The target was a DUF2141 domain-containing protein from Bacteroidota.

Target sequence: MKKISFILVFLLSFGIIAHSQSITFNITGIQKAIGRIHLGFFTNEKDYKIEKPTINKYISKKDLKNGKITVRFDDIPAGTYGVCLLDDENENGKMDYSFFIPQEGFGFSNYYHKGMSKPKFDSFKFDLDSGVHKVVEIKIRYM

Starting nanobody (both chains numbered sequentially, with no antibody scheme): EVQLVESGGGLVQAGGSLRLSCVASGITFDSLYMAWYRQPPGNERDWVATIFLWLLYYADSVKGRFTVSRDNAKNTLYLQMNSLEPEDTATYYCWDGGRGIWGQGTLVTVSS

Modelled complex:
């Protein structure tokens, strides 16, 4: 009868995992509508140092407006994360005979990095607590 | 003083494998991107592979045979080269894209 009762039965019947917490990413500074956005979630500094994301999310640019995309995820477990963004503008950058220069934009959760070194994990980590709706800002930087 | 030092080159038979290492000294090994290049005898330096965060890029000529990786705890960039061909004969250079510095090179010779 009510939506709430149907949703509960539906979740139990299909084994769908719906977490009480969620994350909205506000992604800004996107220069081109080509390719897709890749978000890599790291749960600790060790995995970040070896560049092994625990969760990978891919976002279409079809809804890009004024250099911005907003996306929400409801399927992220509670925990500590640092999120790295790569703007994969199709696949591999451009080659030249002498130098490969990546054209991919990049960014970090809640942290605009200006240096030429990787930031420390502590600079862009955040907590996602159970039952919390978190808003995370990522501003893309291009080389 | 900041230096990149390559090692692991040598003579290998076609079909063989080598692993090149590039060790950084005098800096924290934390650049946003690093790459391998190679210079065949009498030719210009060609791009081989790049590591940019967790993304890996390869020249078409080495894709599927070479693997770039990095161990930041050891300040080391690696190039695993499998199924080597005589055309892979070159001096291989490590490049730090964040700082714009080159290593000294290590010679790889692949005999037929």
């Amino acid at each position: 009868m009510k939506k709430i009762s149907f949703i509960l039965v539906f979740l139990l019947s299909f084994g769908i995992i719906a977490h009480s917490q969620s994350i909205t990413f506000n992604i800004t500074g996107i220069q081109k509508a080509i390719g897709r956005i890749h978000l890599g979630f790291f749960t600790n500094e060790k995995d970040y140092k070896i560049e092994k994301p625990t969760i990978n999310k891919y976002i279409s640019k079809k809804d890009l407006k004024n250099g911005k995309i907003t996306v929400r995820f409801d399927d992220i477990p509670a925990g500590t994360y640092g999120v790295c963004l790569l703007d994969d503008e199709n696949e591999n950058g451009k080659m030249d005979y002498s130098f490969f220069i990546p054209q991919e934009g990049f960014g970090f959760s809640n942290y605009y990095h200006k240096g030429m070194s990787k930031p420390k994990f502590d600079s862009f980590k955040f907590d996602l607590d159970s039952g919390v709706h978190k808003v995370v800002e990522i501003k893309i930087r291009y080389m | 003083e900041v230096q990149l030092v390559e090692s692991g080159g040598g003579l290998v038979q076609a079909g063989g494998s080598l692993r090149l290492s590039c060790v950084a000294s005098g800096i924290t090994f934390d650049s946003l991107y690093m790459a391998w290049y190679r210079q065949p005898p009498g030719n210009e330096r060609d791009w081989v592979a790049t590591i940019f965060l967790w993304l890996l890029y390869y020249a078409d000529s080495v894709k599927g045979r070479f693997t770039v990786s990095r161990d930041n705890a050891k300040n080391t960039l690696y190039l695993q080269m499998n199924s080597l061909e005589p055309e892979d004969t070159a001096t291989y250079y490590c490049w730090d894209g964040g700082r714009g510095i080159w290593g000294q090179g290590t010679l790889v010779t692949v005999s037929s």

Every structure and every effect on binding described here was predicted by computation, and none was measured.

With the change Leu53Arg in CDR2, the binder was predicted to form a far less stable complex than the starting design. Leu53 had rested against the target's Leu86 and Lys118, whereas the mutant could not be placed reliably. A long cationic side chain was presumably a poor substitute between a hydrocarbon and another positive charge. The starting sequence remained the working design.

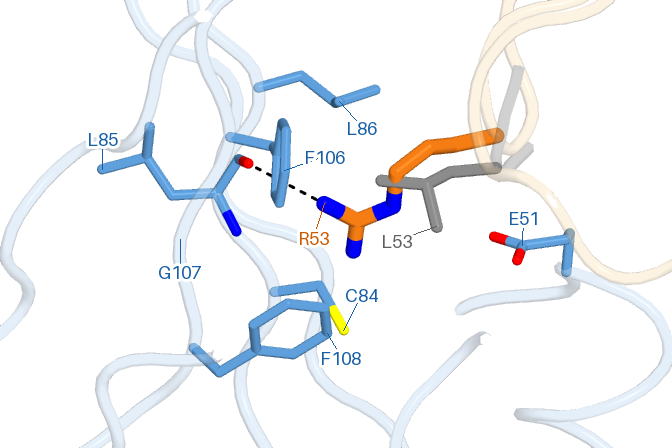
Leu53Arg near the target's Glu51, Leu86, Phe106 and Phe108, with the old side chain in gray, the new one in orange and target residues in blue. In every panel, a dashed line is a polar contact in that particular model; the description keeps to bonds found in a majority of the models.

The Trp54Ser mutant's predicted engagement with the target weakened. This CDR2 tryptophan had hydrogen-bonded to the target's His38 and lain against that residue, Gly40, Phe42, Glu51, Pro53, Cys84 and Leu86. With serine, no dependable binding geometry emerged. A small hydroxyl side chain probably left bare most of the surface that the indole had covered, and tryptophan was kept.

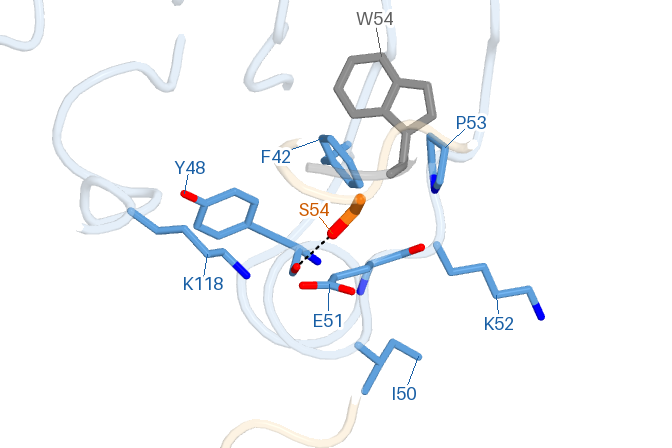
Trp54Ser with the target's Phe42, Tyr48, Glu51 and Pro53.

Versus the working design, Tyr57Ser in CDR2 was predicted to bind about equally well. Tyrosine had touched the target's Asn92, Phe100 and Glu104 and hydrogen-bonded to the last. Serine met Met95 instead, as did the binder's Thr50, while the binder's Tyr37 lost its hold on Phe99 and the Phe100 backbone. The ring thus appeared dispensable in this setting, but the change offered no advantage and was not adopted.

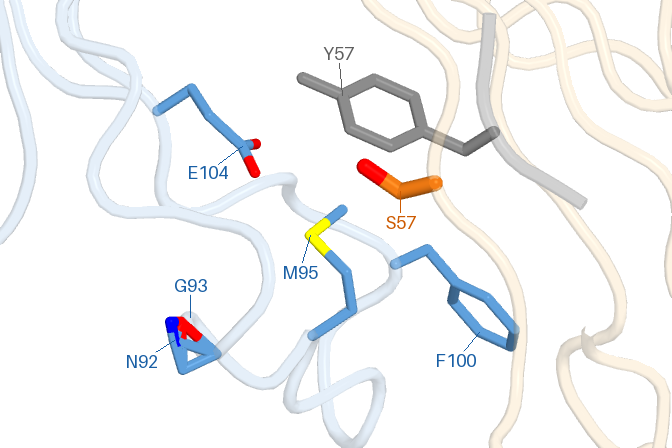
Tyr57Ser with the target's Asn92, Met95, Phe100 and Glu104.

When the binder took on Phe52Asp in CDR2, its modelled engagement was severely impaired. The phenyl ring had sat among the target's Leu86, Pro102 and Phe106, and the mutant yielded no trustworthy complex. Burying a carboxylate among such nonpolar groups would strip it of water without supplying a partner, a likely reason for the loss.

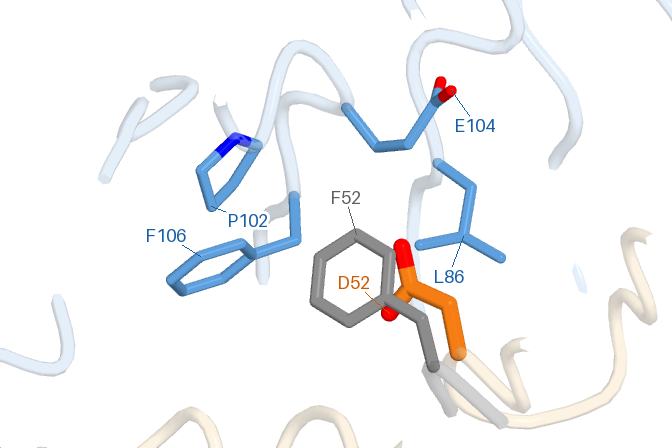
Phe52Asp with the target's Leu86, Pro102, Glu104 and Phe106.

The change Leu53Ser caused predicted affinity to fall steeply. As with arginine, the mutant had no credible placement to replace the one in which leucine met the target's Leu86 and Lys118. Since a small neutral residue fared as poorly as a large charged one, the shared problem was probably the removal of leucine's hydrophobic bulk. Leu53 stayed.

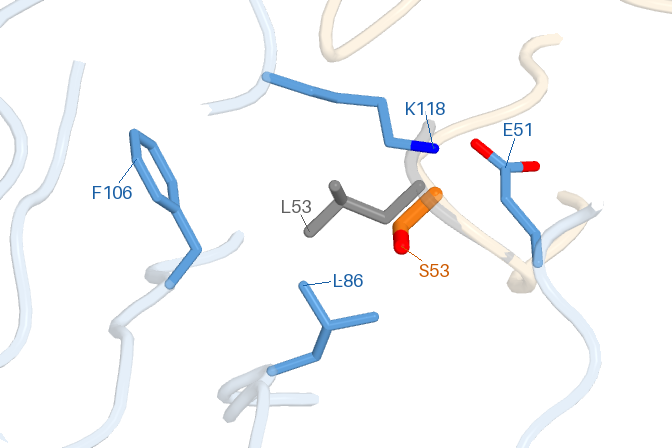
Leu53Ser with the target's Glu51, Leu86, Phe106 and Lys118.

Gly98Ala, in CDR3, rendered the binder more potent in the prediction. Glycine had only grazed the target's Met116, whereas alanine settled against it, and the binder's Tyr33 gained contact with the same methionine. The added methyl group plausibly filled a small gap beside the thioether side chain, and it may also have stiffened the loop. This mutant became the working design.

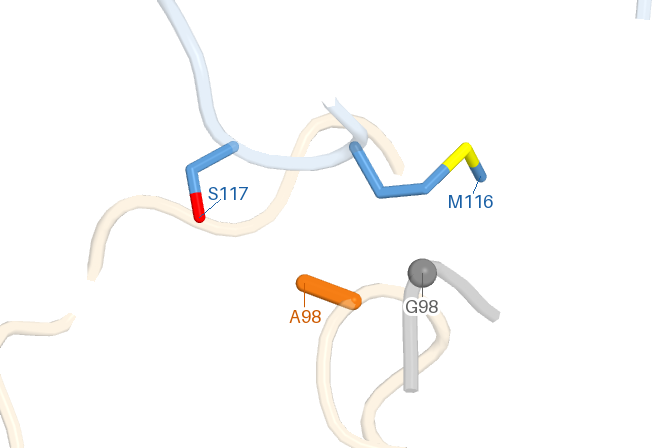
Gly98Ala with the target's Met116 and Ser117.

On acquiring Leu32Tyr in CDR1, the binder was expected to form a less stable complex. Leucine had fitted against the target's Phe106, Met116, Ser117 and Lys118, with a main-chain hydrogen bond to Met116. Tyrosine kept Phe106 and Met116 and reached Met143, but gave up the other two residues and the hydrogen bond. The longer ring seemed to prevent the close approach of the two backbones, and contacts gained elsewhere did not compensate. Leucine was retained.

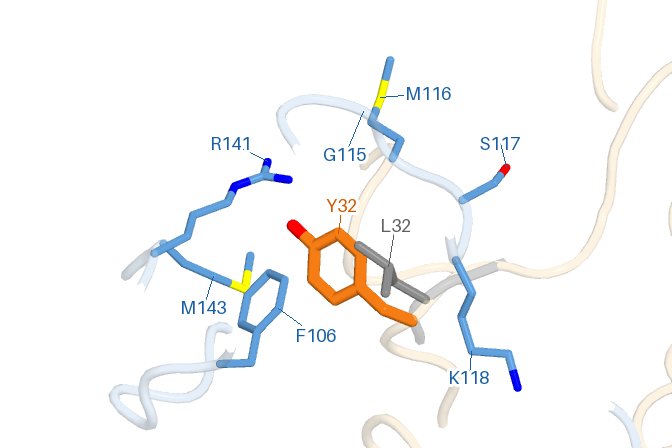
Leu32Tyr with the target's Phe106, Met116, Ser117, Lys118 and Met143.

The Phe52Tyr mutant's modelled engagement faded. In the working design, Phe52 now lay against the target's Pro102, Phe106 and Met143. Tyrosine kept Pro102, touched Leu86 and Glu104 and hydrogen-bonded to the Glu104 backbone, but left Phe106 and Met143. The binder's Tyr33 also lost Met116 and Met143. Satisfying the hydroxyl apparently drew the ring away from nonpolar partners that were worth more than the new bond.

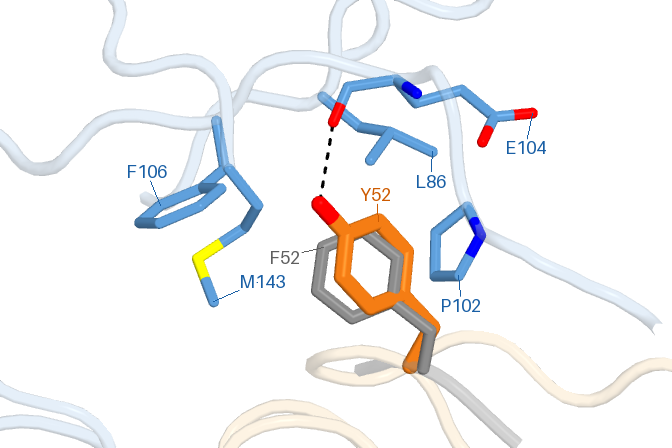
Phe52Tyr with the target's Leu86, Pro102, Glu104, Phe106 and Met143.

Compared with the working design, Asp30Trp in CDR1 was predicted to be a much weaker binder. Asp30 had made a main-chain hydrogen bond with the target's Lys118, and the mutant could not be docked with any certainty. Such a bond needs no particular side chain, so it did not itself explain the result. The indole may have been too bulky, or a favorable negative charge near the lysine may have been missed.

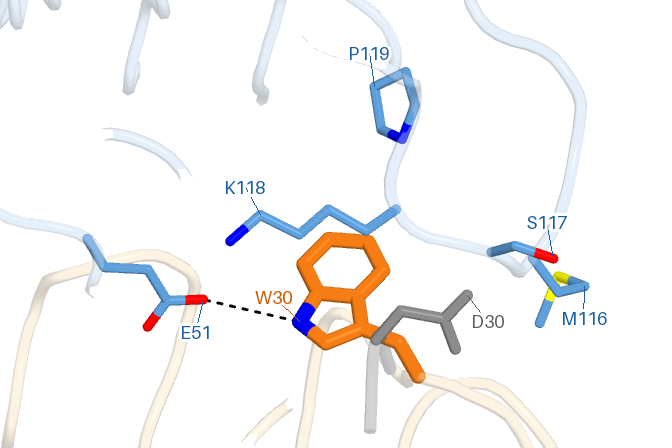
Asp30Trp with the target's Glu51, Met116, Ser117 and Lys118.

With Phe52Leu, the binder's engagement was predicted to be impaired. Leucine touched only the target's Leu86, in place of Pro102, Phe106 and Met143. The binder's Tyr33 and Thr50 found Ile101 and Pro102, but Tyr37 and Thr50 lost Phe99 and Phe100, respectively. Taken with the aspartate and tyrosine mutants, this suggested that the site required both the reach of an aromatic ring and a wholly nonpolar edge. Phe52 was kept.

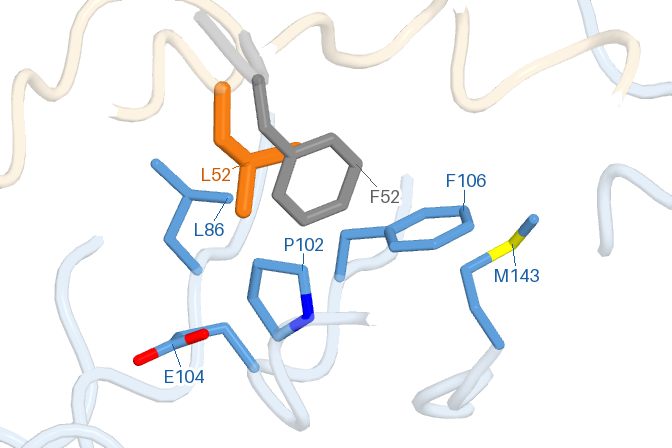
Phe52Leu with the target's Leu86, Pro102, Phe106 and Met143.

Through Asp30Phe, the binder suffered a large drop in computed affinity. Again no reliable complex took the place of the one with the main-chain bond to the target's Lys118. Both aromatic replacements had added bulk and removed a charge, so the two possible causes could not be separated. Aspartate remained.

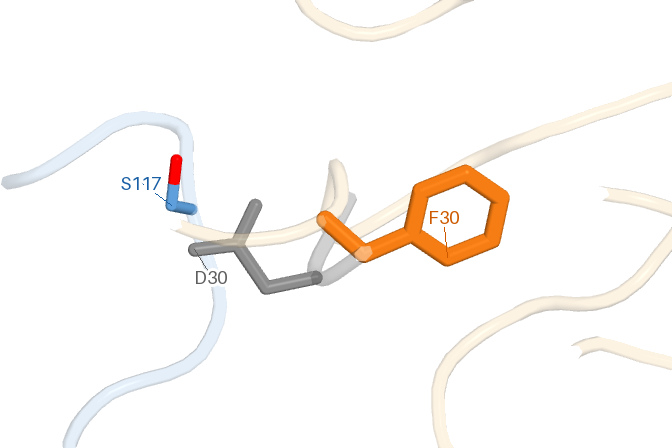
Asp30Phe with the target's Ser117.

Leu55Ile, in CDR2, left the binder neither more nor less potent in the prediction. Leucine had touched the target's Leu86 and Glu104, and isoleucine kept only Leu86. The binder's Leu53 gained Phe106 and Phe108 and its Trp54 gained Glu51, while Tyr33 lost Met116 and Met143 and Tyr37 lost its bond to the Phe100 backbone. These exchanges seemed to cancel, and the working design was unchanged.

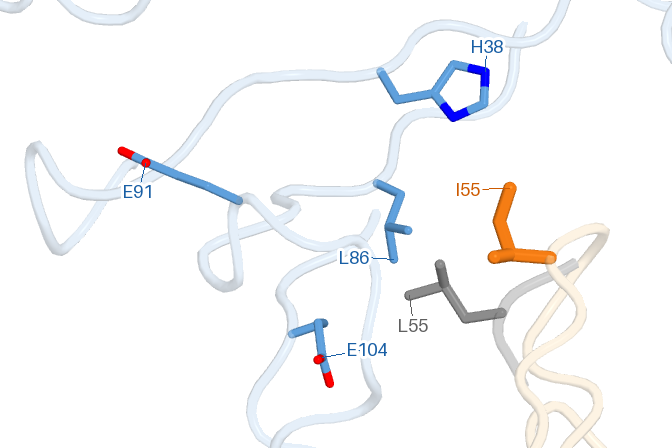
Leu55Ile with the target's His38, Leu86, Glu91 and Glu104.

Once the binder acquired Leu55Val, the predicted complex was more stable. Valine likewise kept the target's Leu86 and released Glu104, but this time the binder shifted on the target. Its Thr50 and Phe52 met Met95, and its Tyr37 traded Phe99 and a backbone hydrogen bond for contact with Phe100, while Tyr33 left Met116. Because isoleucine is also β-branched and had brought no gain, valine's smaller size was the likelier reason for the better seating. The change joined Gly98Ala in the working design.

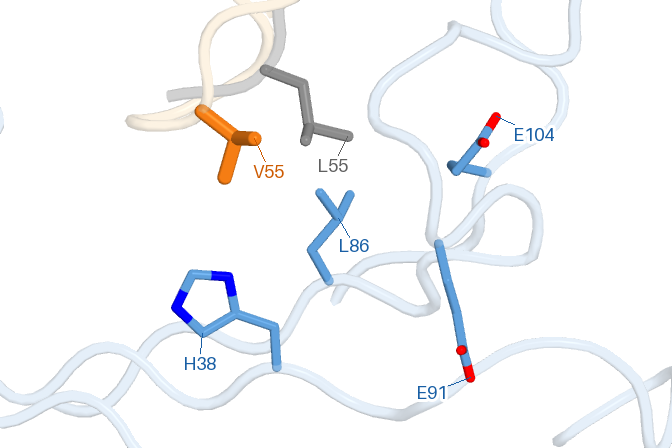
Leu55Val with the target's His38, Leu86, Glu91 and Glu104.

The Tyr57Val mutant's engagement was predicted to decline. In the shifted complex, tyrosine had lain along the target's Gly93, Lys94 and Met95. Valine touched only Tyr97, and the binder's Tyr37 and Thr50 lost their recently gained contacts with Phe100 and Met95. Serine had been tolerated here before the shift, so either the ring mattered more in the new arrangement or a branched, nonpolar residue suited the position poorly. Tyrosine was retained.

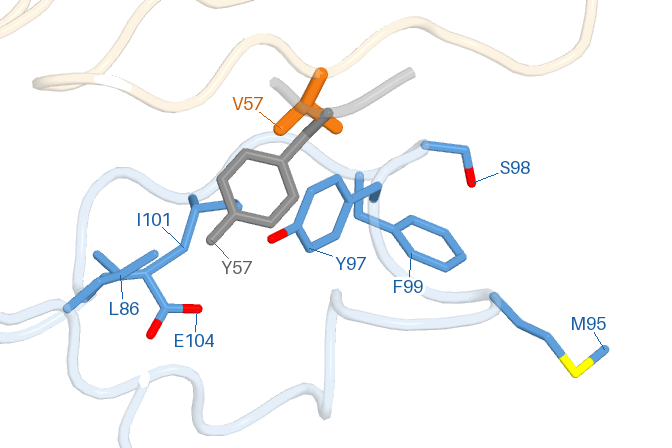
Tyr57Val with the target's Leu86, Met95, Tyr97 and Glu104.

Against the working design, Gly97Ser in CDR3 was predicted to be the weaker binder. Glycine had made no persistent contact, and serine merely brushed the target's Met116. The binder's Thr50 and Phe52 lost Met95 and its Tyr57 lost Lys94, although contacts with Met143 and Phe100 formed elsewhere. The effect was probably indirect, with glycine allowing a loop shape that serine disfavored, and the change was dropped.

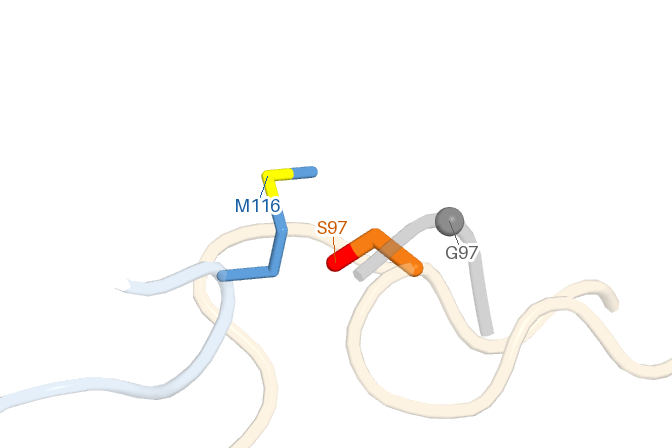
Gly97Ser with the target's Met116, the old binder being superimposed on the new pose.

When the binder took on Thr50Asp in CDR2, its predicted engagement was greatly enhanced. Threonine had leaned on the target's Met95, whereas aspartate hydrogen-bonded to the target's Tyr97. The binder's Trp47 also bonded to Tyr97, its Trp95 bonded to the Phe100 backbone, and its Phe52 gained Met143, at the cost of Tyr57's contact with Lys94. A carboxylate is a good acceptor for a phenolic hydroxyl, and this pairing may have anchored the target loop so that the neighboring bonds could form. The change was carried forward.

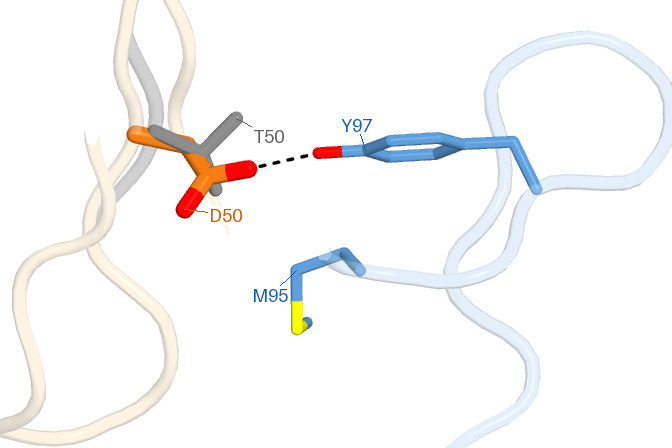
Thr50Asp with the target's Met95 and Tyr97.

With Arg99Glu in CDR3, computed affinity fell. Arginine had lain against the target's Met116 and hydrogen-bonded to Ser117, while glutamate made no lasting contact. The binder's Tyr57 regained Lys94, but this did not make up the difference. The shorter, acidic side chain probably lacked both the reach and the hydrogen-bond donors of arginine, which was kept.

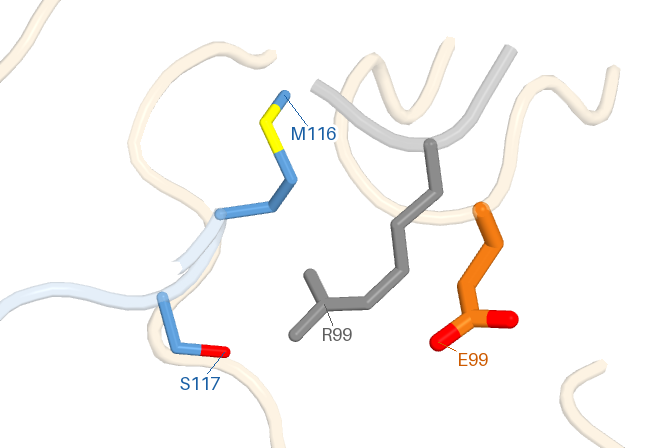
Arg99Glu with the target's Met116 and Ser117.

The best design overall was Thr50Asp/Leu55Val/Gly98Ala. Its interface was modelled with confidence, and it was predicted to bind far better than the starting nanobody.

Final sequence: EVQLVESGGGLVQAGGSLRLSCVASGITFDSLYMAWYRQPPGNERDWVADIFLWVLYYADSVKGRFTVSRDNAKNTLYLQMNSLEPEDTATYYCWDGARGIWGQGTLVTVSS

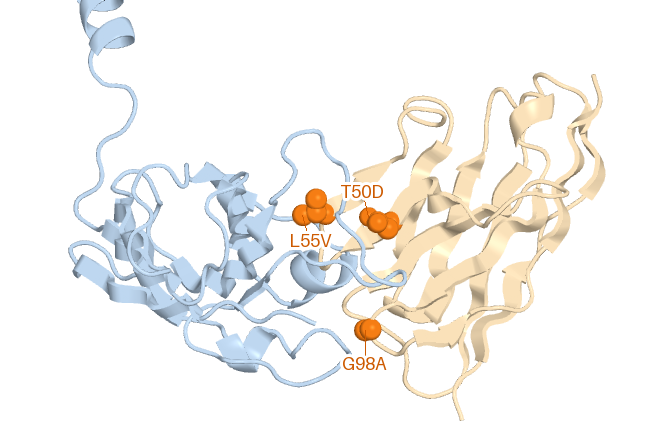
The whole final complex, with the target in pale blue, the binder in pale orange and the side chains that differ from the start as orange spheres.

For this target, the predictions favored a hydrophobic CDR2 core spread over the strands bearing Leu86 and Phe106. In the binder, that meant an unsubstituted phenyl ring at 52, leucine at 53, a broad indole at 54 reaching the target's His38, Phe42 and Cys84, and a compact valine at 55. Beside this core, they favored aspartate at binder position 50 as an acceptor for the target's Tyr97, with the binder's Tyr33 and Trp47 bonding to the same residue and Tyr57 resting on the target's Met95. The target's Met116 to Lys118 loop was best served by the binder's Asp30 and Leu32, which bonded to its backbone, together with a methyl group at 98 and arginine at 99. In the final model, Asp30 also formed a salt bridge with the target's Lys49.

The predictions most strongly disfavored aspartate at binder position 52, arginine or serine at 53 and aromatic bulk at 30. Smaller but clear losses followed from tyrosine at 32, tyrosine or leucine at 52, serine at 54 or 97, valine at 57 and glutamate at 99.